# Substitutions in a minibinder against an RlpA-like barrel

The site posed a problem of charge and shape: it was rich in flexible arginines and lysines, with much of its surface formed by loops and few large hydrophobic side chains to grip. It belonged to a Flavobacterium protein containing an RlpA-like double-psi beta-barrel domain, and the binder was a helical protein of 66 residues. All structures and outcomes here were computed, and none was verified by measurement.

Target sequence: MRSWQCVLACSLALLLFGCGASKSKQNLLKSQAEISFYADSFEGKRTASGSTFRQREKTAAHRTLAFGTKLKVVNTKNGKSVVVTITDRGPSKKSRELDLSKSAFLEIAESTSIGILKAEIYIIN

Starting binder: MSEEERMIELARRYLEEEGNNDIDATIDLAFAALDRAGQEGDDEAYEFYYAFRNALWEVQIERQQQ

The two are predicted to dock like this:
Amino acid sequence: MRSWQCVLACSLALLLFGCGASKSKQNLLKSQAEISFYADSFEGKRTASGSTFRQREKTAAHRTLAFGTKLKVVNTKNGKSVVVTITDRGPSKKSRELDLSKSAFLEIAESTSIGILKAEIYIIN
Amino acid sequence: MSEEERMIELARRYLEEEGNNDIDATIDLAFAALDRAGQEGDDEAYEFYYAFRNALWEVQIERQQQ
């Protein structure tokens, strides 16, 4: 019982893990990222990509990622996630990985009062 | 004078002396500089051009109210 059940459990876990990882098509960008959100004063301003910033749209700023890149942002405290499109440059400080639109931030945060959340970030296609 | 106020004054002077008072074109230059600084890992330049772009927006708002 002990020997064959351990072998079966290990084999099953490896298969499930391997299958899940290959099917996700998600590349981990950062495992411990600090995430903030745009101030309301940015509403209506032109972004680095030429679009108009709107707090209601699911977008983000990143210092170097190509515009149009889609990211899955997972709040590590509660497991909630949101998908955002990179349309802008920033944040100013290197220690912050992304600025999200307020609507994207509120999909995964309890409130804006926390200011900054910790996340795992994945590049998706 | 705060750092923000200094940046706004710098943005006004740049627009008049170098930017041909073309604020949209000057914002484009600031974004290009942000991209270069980001690619080069020049954090000091990145923070400068980020603040400069924000200052250009303040000048834009100021001119829209005139």

Each mutant was compared with the working design, the best up to that point, and was set aside unless stated otherwise. Residues belong to the binder unless marked as the target's.

## Aspartate 28 to tryptophan, leucine 34 to glutamate

On helix 2, Asp28 formed a salt bridge with target Arg46, and Leu34 grazed target Arg89. The mutant was computed to be strongly unfavorable and had no reliable placement. Losing the charge pair may have contributed, though neither substitution was tested alone.

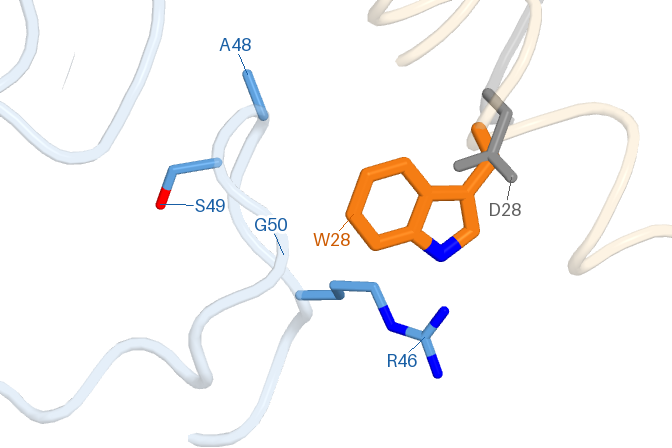
Aspartate 28 to tryptophan near target Arg46 and Ala48, with the old side chain gray, the new one orange and target residues blue. Each close-up shows one of several predicted models, with close polar atoms joined by dashes; the text counts only contacts that most of the models share.

## Phenylalanine 31 to alanine, asparagine 54 to methionine

Phe31 on helix 2 rested against target Thr47 and Ala48, while Asn54 on helix 3 brushed target Phe42. Together the substitutions were computed to be very unfavorable. No dependable complex emerged to show which mattered.

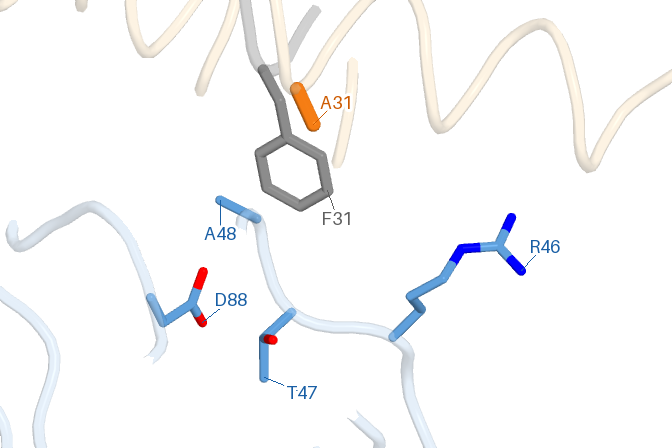
Phenylalanine 31 to alanine beside target Thr47 and Ala48.

## Phenylalanine 31 to alanine, asparagine 54 to leucine, tryptophan 57 to tyrosine

The same two positions changed along with Trp57, which lay on helix 3 against target Phe42 and Lys45. The computed effect was highly unfavorable, leaving the binder's position uncertain. Shrinking two aromatic residues at once perhaps removed too much packing surface.

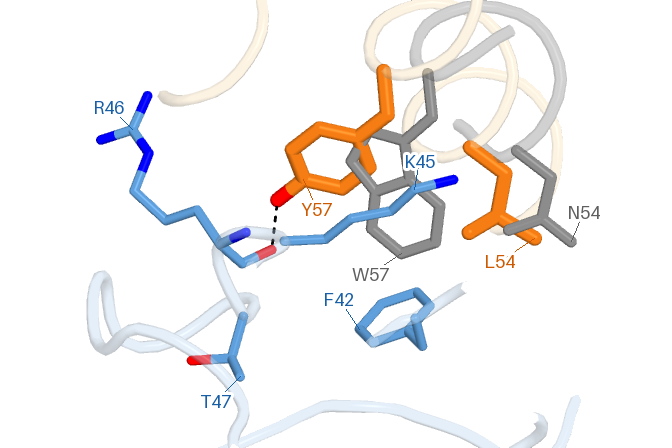
Tryptophan 57 to tyrosine and asparagine 54 to leucine near target Phe42 and Lys45.

## Aspartate 24 to asparagine, tryptophan 57 to tyrosine, isoleucine 61 to valine

Asp24 on helix 2 just reached target Arg46, Trp57 covered target Phe42 and Lys45, and Ile61 skimmed that lysine. This mutant was computed to be strongly favorable and became the working design.

Tyr57 kept the aromatic packing and added a hydrogen bond to the backbone of target Arg46. Asn24 also made a backbone hydrogen bond with that arginine, while Val61 stayed peripheral. The new bonds plausibly explained the gain, since backbone groups offer steadier partners than mobile side chains.

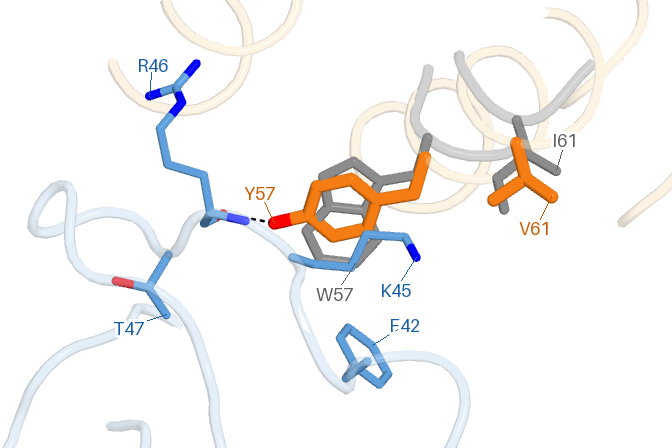
Tryptophan 57 to tyrosine and isoleucine 61 to valine near target Phe42, Lys45 and Arg46.

## Isoleucine 27 to threonine, glutamate 47 to lysine

Ile27 lightly touched target Arg46, and Glu47 on helix 3 paired with target Lys93. The result was computed to be very unfavorable, without a trustworthy bound arrangement. Reversing the charge probably turned attraction into repulsion, although threonine may also have disturbed helix 2.

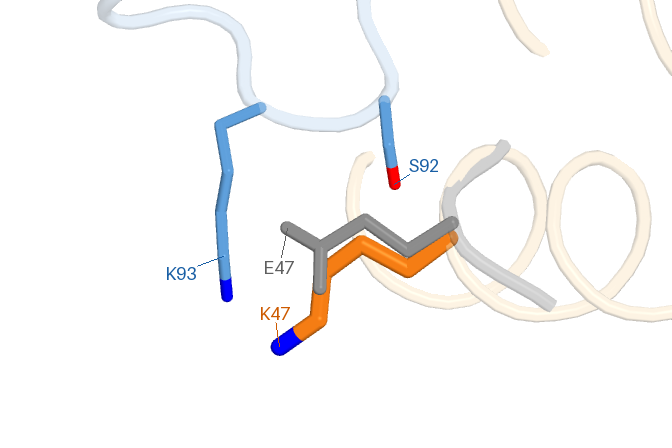
Glutamate 47 to lysine, overlaid on the working design's pose near target Ser92 and Lys93.

## Aspartate 43 to glutamate, glutamate 47 to aspartate

Asp43 and Glu47 formed salt bridges with target Arg63 and Lys93, respectively. Swapping them was computed to be strongly unfavorable. Glu43 bridged both target Arg63 and Lys94, but Asp47 lost its lysine partner and only grazed target Arg63 and Ser92. With net charge unchanged, side-chain reach appeared to matter.

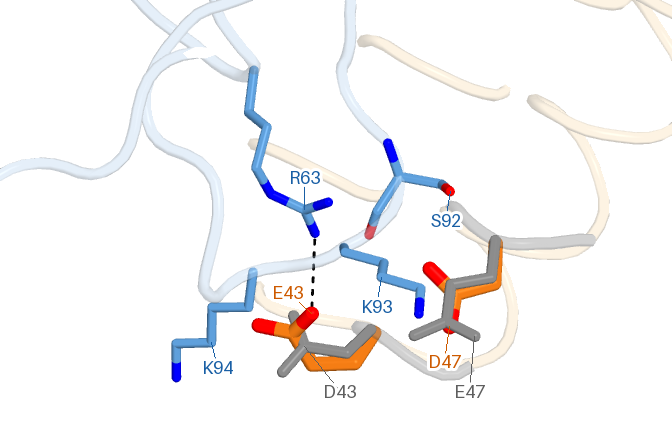
Aspartate 43 to glutamate and glutamate 47 to aspartate among target Arg63, Lys93 and Lys94.

## Tyrosine 57 to methionine, valine 61 to alanine

Tyr57 engaged target Phe42, Lys45 and Arg46, while Val61 brushed the lysine. This pair was computed to be highly unfavorable.

Met57 lay against target Lys45 and Arg46 but lost the contact with target Phe42, and Ala61 had no lasting contact. The hydrogen bonds from positions 24 and 57 both disappeared. New contacts, Leu34 with target Arg89 and Glu58 with target Lys45, apparently could not compensate.

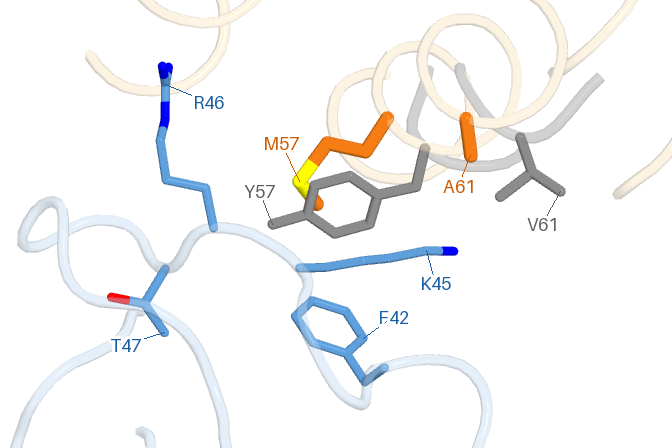
Tyrosine 57 to methionine and valine 61 to alanine beside target Phe42 and Lys45.

## Aspartate 35 to threonine, tyrosine 46 to phenylalanine

Asp35 formed a salt bridge with target Arg89. On helix 3, Tyr46 leaned on target Arg63 and hydrogen-bonded to the target backbone at Arg63 and Gly90. The mutant was computed to be favorable, and both substitutions joined the working design.

Thr35 scarcely reached target Arg89, but Leu34 now packed against it, and Phe46 nestled among target Arg63, Arg89, Gly90 and Ser92. Asn54 eased away from target Phe42. Broader nonpolar packing may have outweighed the lost polar bonds, whose partners must shed water to meet.

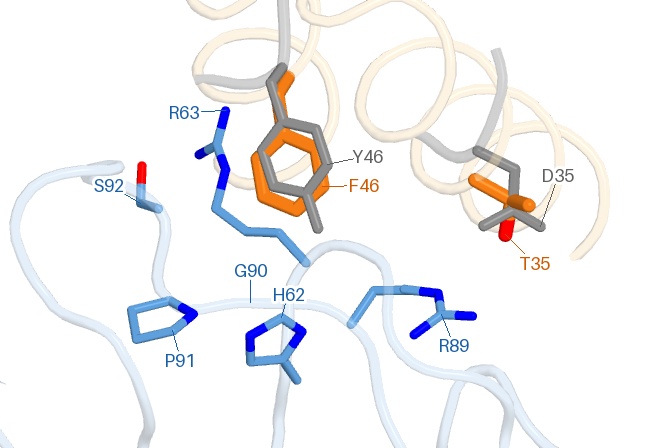
Tyrosine 46 to phenylalanine and aspartate 35 to threonine near target Arg63, Arg89 and Gly90.

## Aspartate 28 to threonine, phenylalanine 31 to alanine, glutamine 64 to alanine

Asp28 paired with target Arg46, Phe31 spanned target Arg46 through Ala48, and Gln64 had no regular partner. The combination was computed to be very unfavorable.

Thr28 lost contact, and Ala31 reached only target Ala48. The Asn24 hydrogen bond and Glu47 salt bridge also vanished, though Asp43 gained a bridge to target Lys94. A loosened hold on target Arg46 was a likely cause.

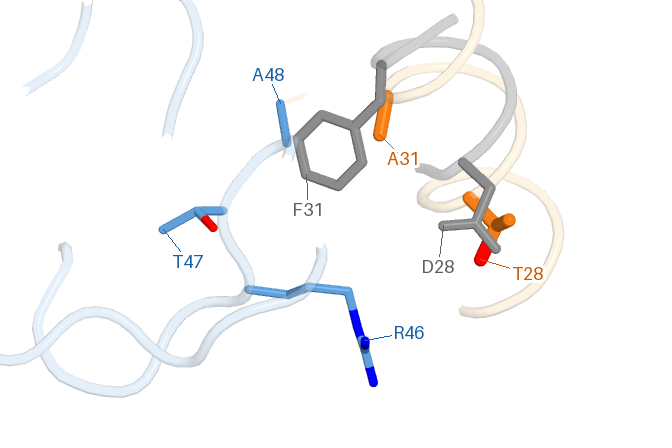
Phenylalanine 31 to alanine and aspartate 28 to threonine beside target Arg46 through Ala48.

## Glycine 19 to alanine, asparagine 24 to aspartate, tyrosine 49 to phenylalanine

Gly19, in a loop, and Tyr49, on helix 3, lacked steady target contacts, whereas Asn24 made its backbone hydrogen bond with target Arg46. The change was computed to be roughly neutral and was not kept. Asp24 preserved that bond, suggesting that it did not require an amide side chain.

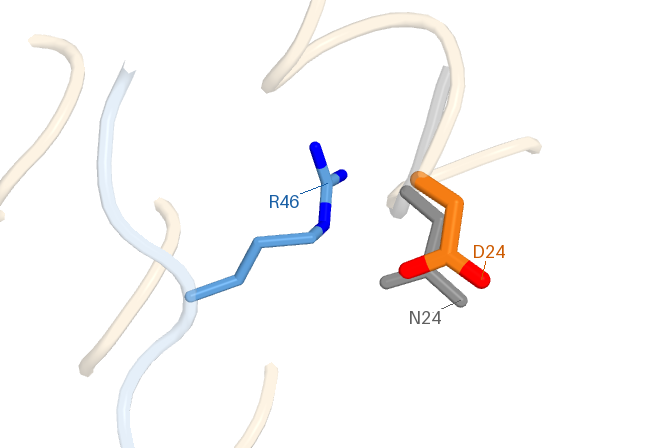
Asparagine 24 to aspartate beside target Arg46.

## Isoleucine 27 to aspartate, tyrosine 57 to histidine

Ile27 skimmed target Arg46, and Tyr57 bonded to that arginine's backbone while covering target Phe42 and Lys45. The computed outcome was strongly unfavorable, with no credible placement. Histidine may have been too short for the bond, or aspartate may have disrupted hydrophobic packing.

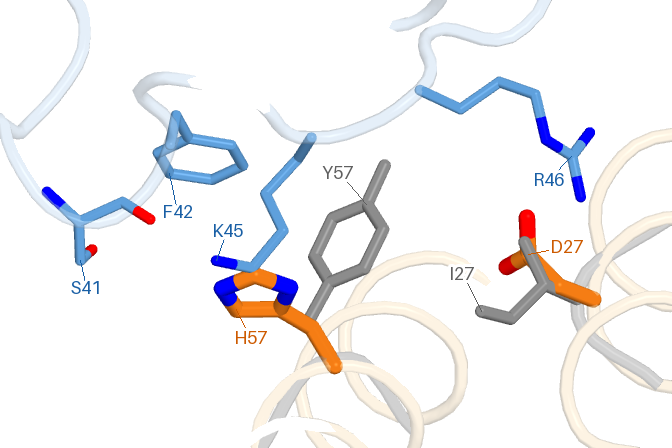
Tyrosine 57 to histidine and isoleucine 27 to aspartate, overlaid on the working design's pose near target Phe42 and Arg46.

## Phenylalanine 31 to alanine, asparagine 54 to leucine

Phe31 lay across target Arg46 through Ala48, and Asn54 grazed target Phe42. This mutant was computed to be unfavorable.

Ala31 retained only target Ala48. Leu54 settled against target Phe42, Asn24 and Ile27 against target Arg46, and Thr35 hydrogen-bonded to target Arg89. These gains seemingly failed to offset the losses, which included the Asn24 hydrogen bond and Glu47 salt bridge.

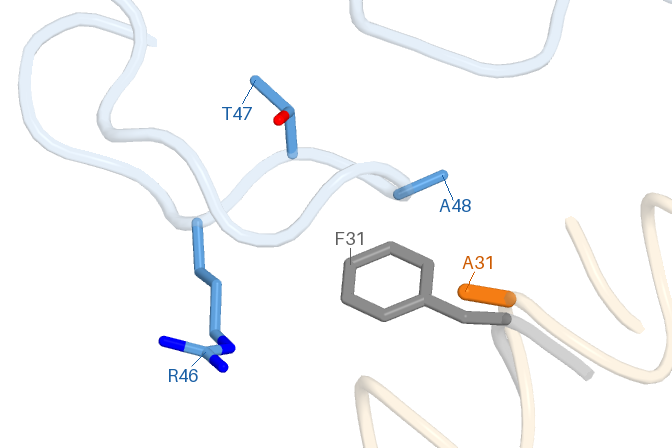
Phenylalanine 31 to alanine near target Arg46, Thr47 and Ala48.

## Asparagine 24 to glycine, phenylalanine 46 to tyrosine, tyrosine 50 to phenylalanine

Asn24 bonded to target Arg46, Phe46 sat among target Arg63, Arg89, Gly90 and Ser92, and Tyr50, a helical turn away, shared the last two. The trio was computed to be highly unfavorable and yielded no convincing complex. Glycine may have loosened helix 2, or relocating a hydroxyl may have upset the fit.

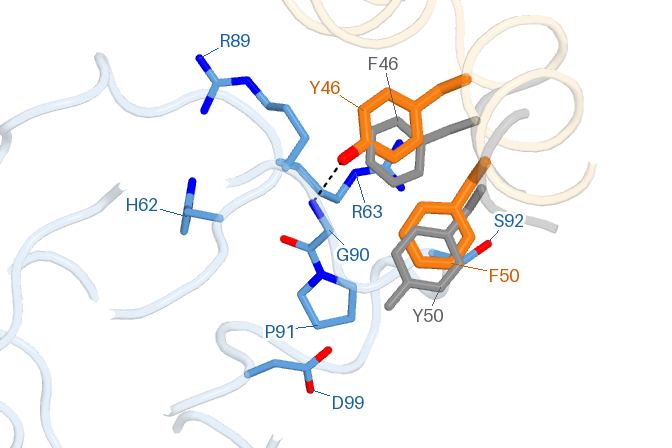
Phenylalanine 46 to tyrosine and tyrosine 50 to phenylalanine near target Arg63, Gly90 and Ser92.

## Tyrosine 49 to phenylalanine, asparagine 54 to leucine

Tyr49 had no lasting target contact, and Asn54 only brushed target Phe42. The pair was computed to be unfavorable. Leu54 packed against that phenylalanine and Arg53 gained a hydrogen bond to the backbone of target Arg89, so the contacts did not explain the decline.

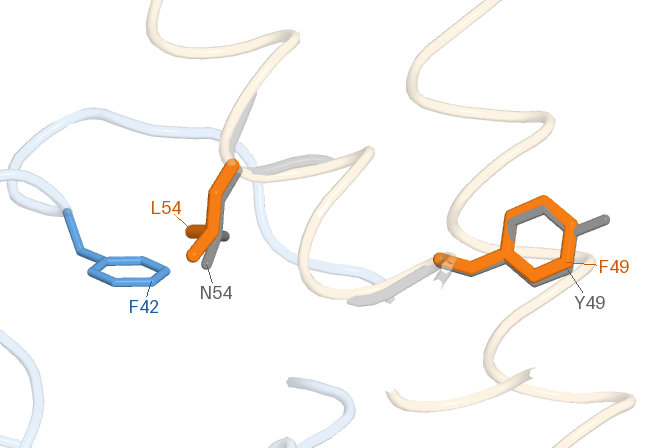
Asparagine 54 to leucine and tyrosine 49 to phenylalanine, shown with target Phe42.

## Alanine 30 to valine, phenylalanine 31 to alanine

Ala30 on helix 2 lacked a steady target partner, while Phe31 covered target Arg46 through Ala48. The effect was computed to be about neutral.

Val30 gained no partner, and Ala31 kept only target Ala48. Asn24 lost its hydrogen bond but joined Ile27 against target Arg46, and Thr35 bonded to target Arg89. The ring was apparently dispensable here, perhaps because its neighbors compensated while the Glu47 salt bridge survived.

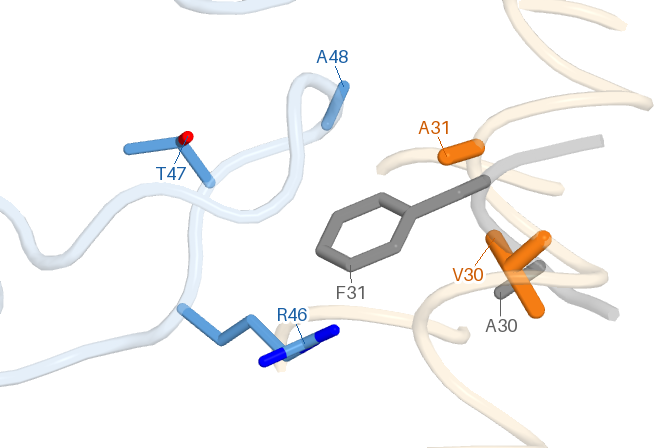
Phenylalanine 31 to alanine and alanine 30 to valine near target Arg46 through Ala48.

## Leucine 29 to alanine, tyrosine 50 to phenylalanine

Leu29 on helix 2 had no regular target contact, and Tyr50 rested on target Gly90 and Ser92. This mutant was computed to be strongly unfavorable.

Phe50 kept both contacts, Ala29 made none, and Asn54 pressed on target Phe42, but the Asn24 hydrogen bond disappeared. These shifts hardly explained so large a decline. The missing hydroxyl or poorer packing within the binder might have contributed.

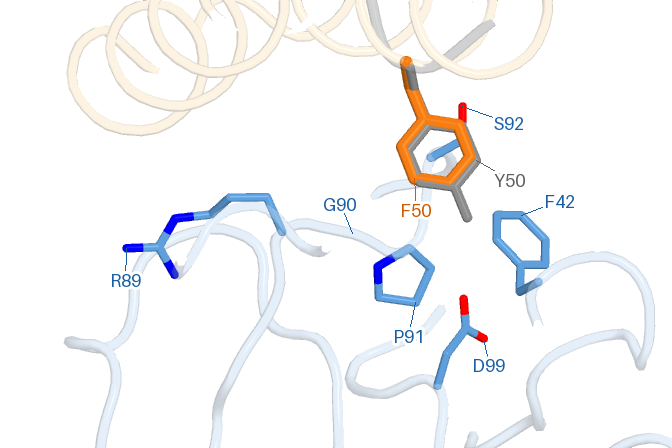
Tyrosine 50 to phenylalanine near target Gly90, Pro91 and Ser92.

## Asparagine 24 to aspartate, tyrosine 57 to tryptophan, valine 61 to isoleucine

Asn24 and Tyr57 hydrogen-bonded with target Arg46, and Val61 skimmed target Lys45. Restoring the starting residues was computed to be unfavorable.

Trp57 still covered target Phe42 and Lys45, and Ile61 remained marginal, but both hydrogen bonds vanished. Leu34 lost its packing with target Arg89 and Arg53 its bridge to target Asp88, while Asp43 gained one to target Lys94. Since Asp24 had been tolerated earlier, losing the tyrosine was the likelier cause.

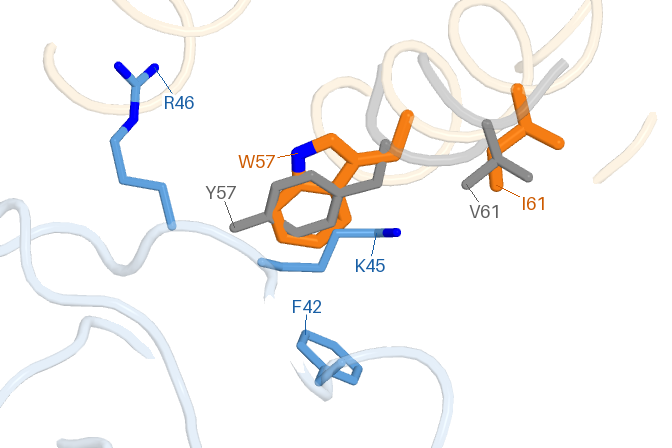
Tyrosine 57 to tryptophan and valine 61 to isoleucine beside target Phe42, Lys45 and Arg46.

## Phenylalanine 46 to isoleucine, tyrosine 57 to valine

Phe46 lay against target Arg63 and the loop around target Gly90, while Tyr57 engaged target Phe42, Lys45 and Arg46. Replacing both was computed to be very unfavorable, and the binder could not be placed reliably. The shorter branched side chains probably could not match the rings' reach.

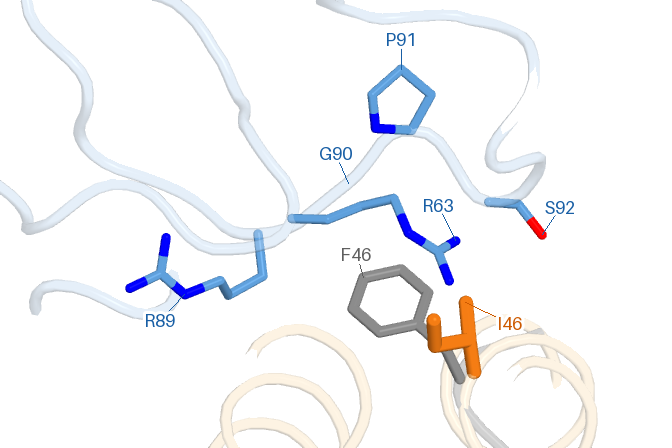
Phenylalanine 46 to isoleucine, overlaid on the working design's pose near target Arg63, Arg89 and Gly90.

## Glutamate 47 to tyrosine, tyrosine 57 to leucine

Glu47 paired with target Lys93, and Tyr57 bonded to the backbone of target Arg46. The computed result was highly unfavorable, leaving the bound arrangement in doubt. Removing both the charge and the hydroxyl presumably cost two polar anchors.

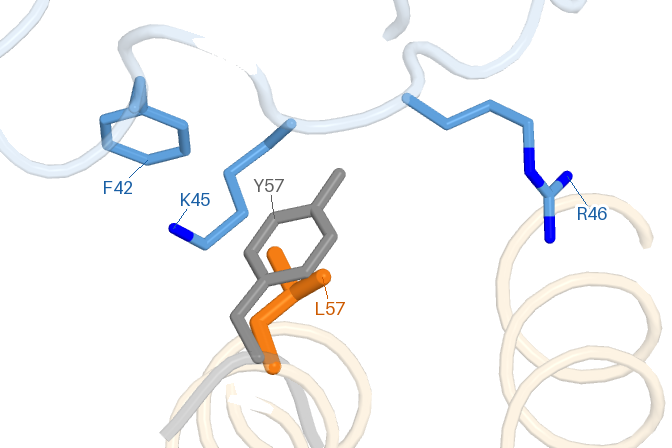
Tyrosine 57 to leucine, overlaid on the working design's pose near target Phe42, Lys45 and Arg46.

## The final design and what the predictions favored

The best design changed aspartate 24 to asparagine, aspartate 35 to threonine, tyrosine 46 to phenylalanine, tryptophan 57 to tyrosine and isoleucine 61 to valine. It was computed to be much more favorable than the start, with a confidently predicted interface.

Final binder: MSEEERMIELARRYLEEEGNNDINATIDLAFAALTRAGQEGDDEAFEFYYAFRNALYEVQVERQQQ

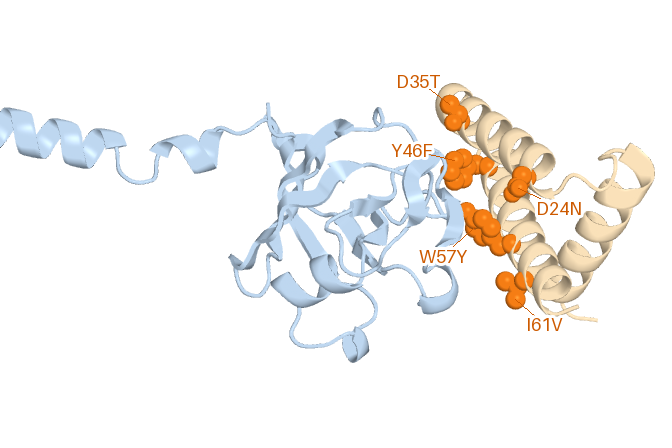
The final complex, with the target pale blue, the binder pale orange and side chains that differ from the start as orange spheres.

The predictions favored a row of aromatic rings along helix 3: phenylalanine at 46 against target Arg63 and Arg89, tyrosine at 50 over target Gly90 and Ser92, and tyrosine at 57 covering target Phe42 while bonding to the backbone of target Arg46. Around these they favored complementary charges of suitable reach, with Asp28, Asp43, Glu47 and Arg53 meeting target Arg46, Arg63, Lys93 and Asp88, respectively. Position 24 accepted asparagine or aspartate, and Phe31 and Leu34 supplied nonpolar packing, though Ala31 was tolerated alongside Val30.

Because substitutions always came in groups, the cautions remained inferences. The predictions disfavored mutants that removed the acid at 28, replaced Glu47, Tyr50 or Tyr57, put a polar residue at 27, or put a hydrophobic one at 54, even when it added contact.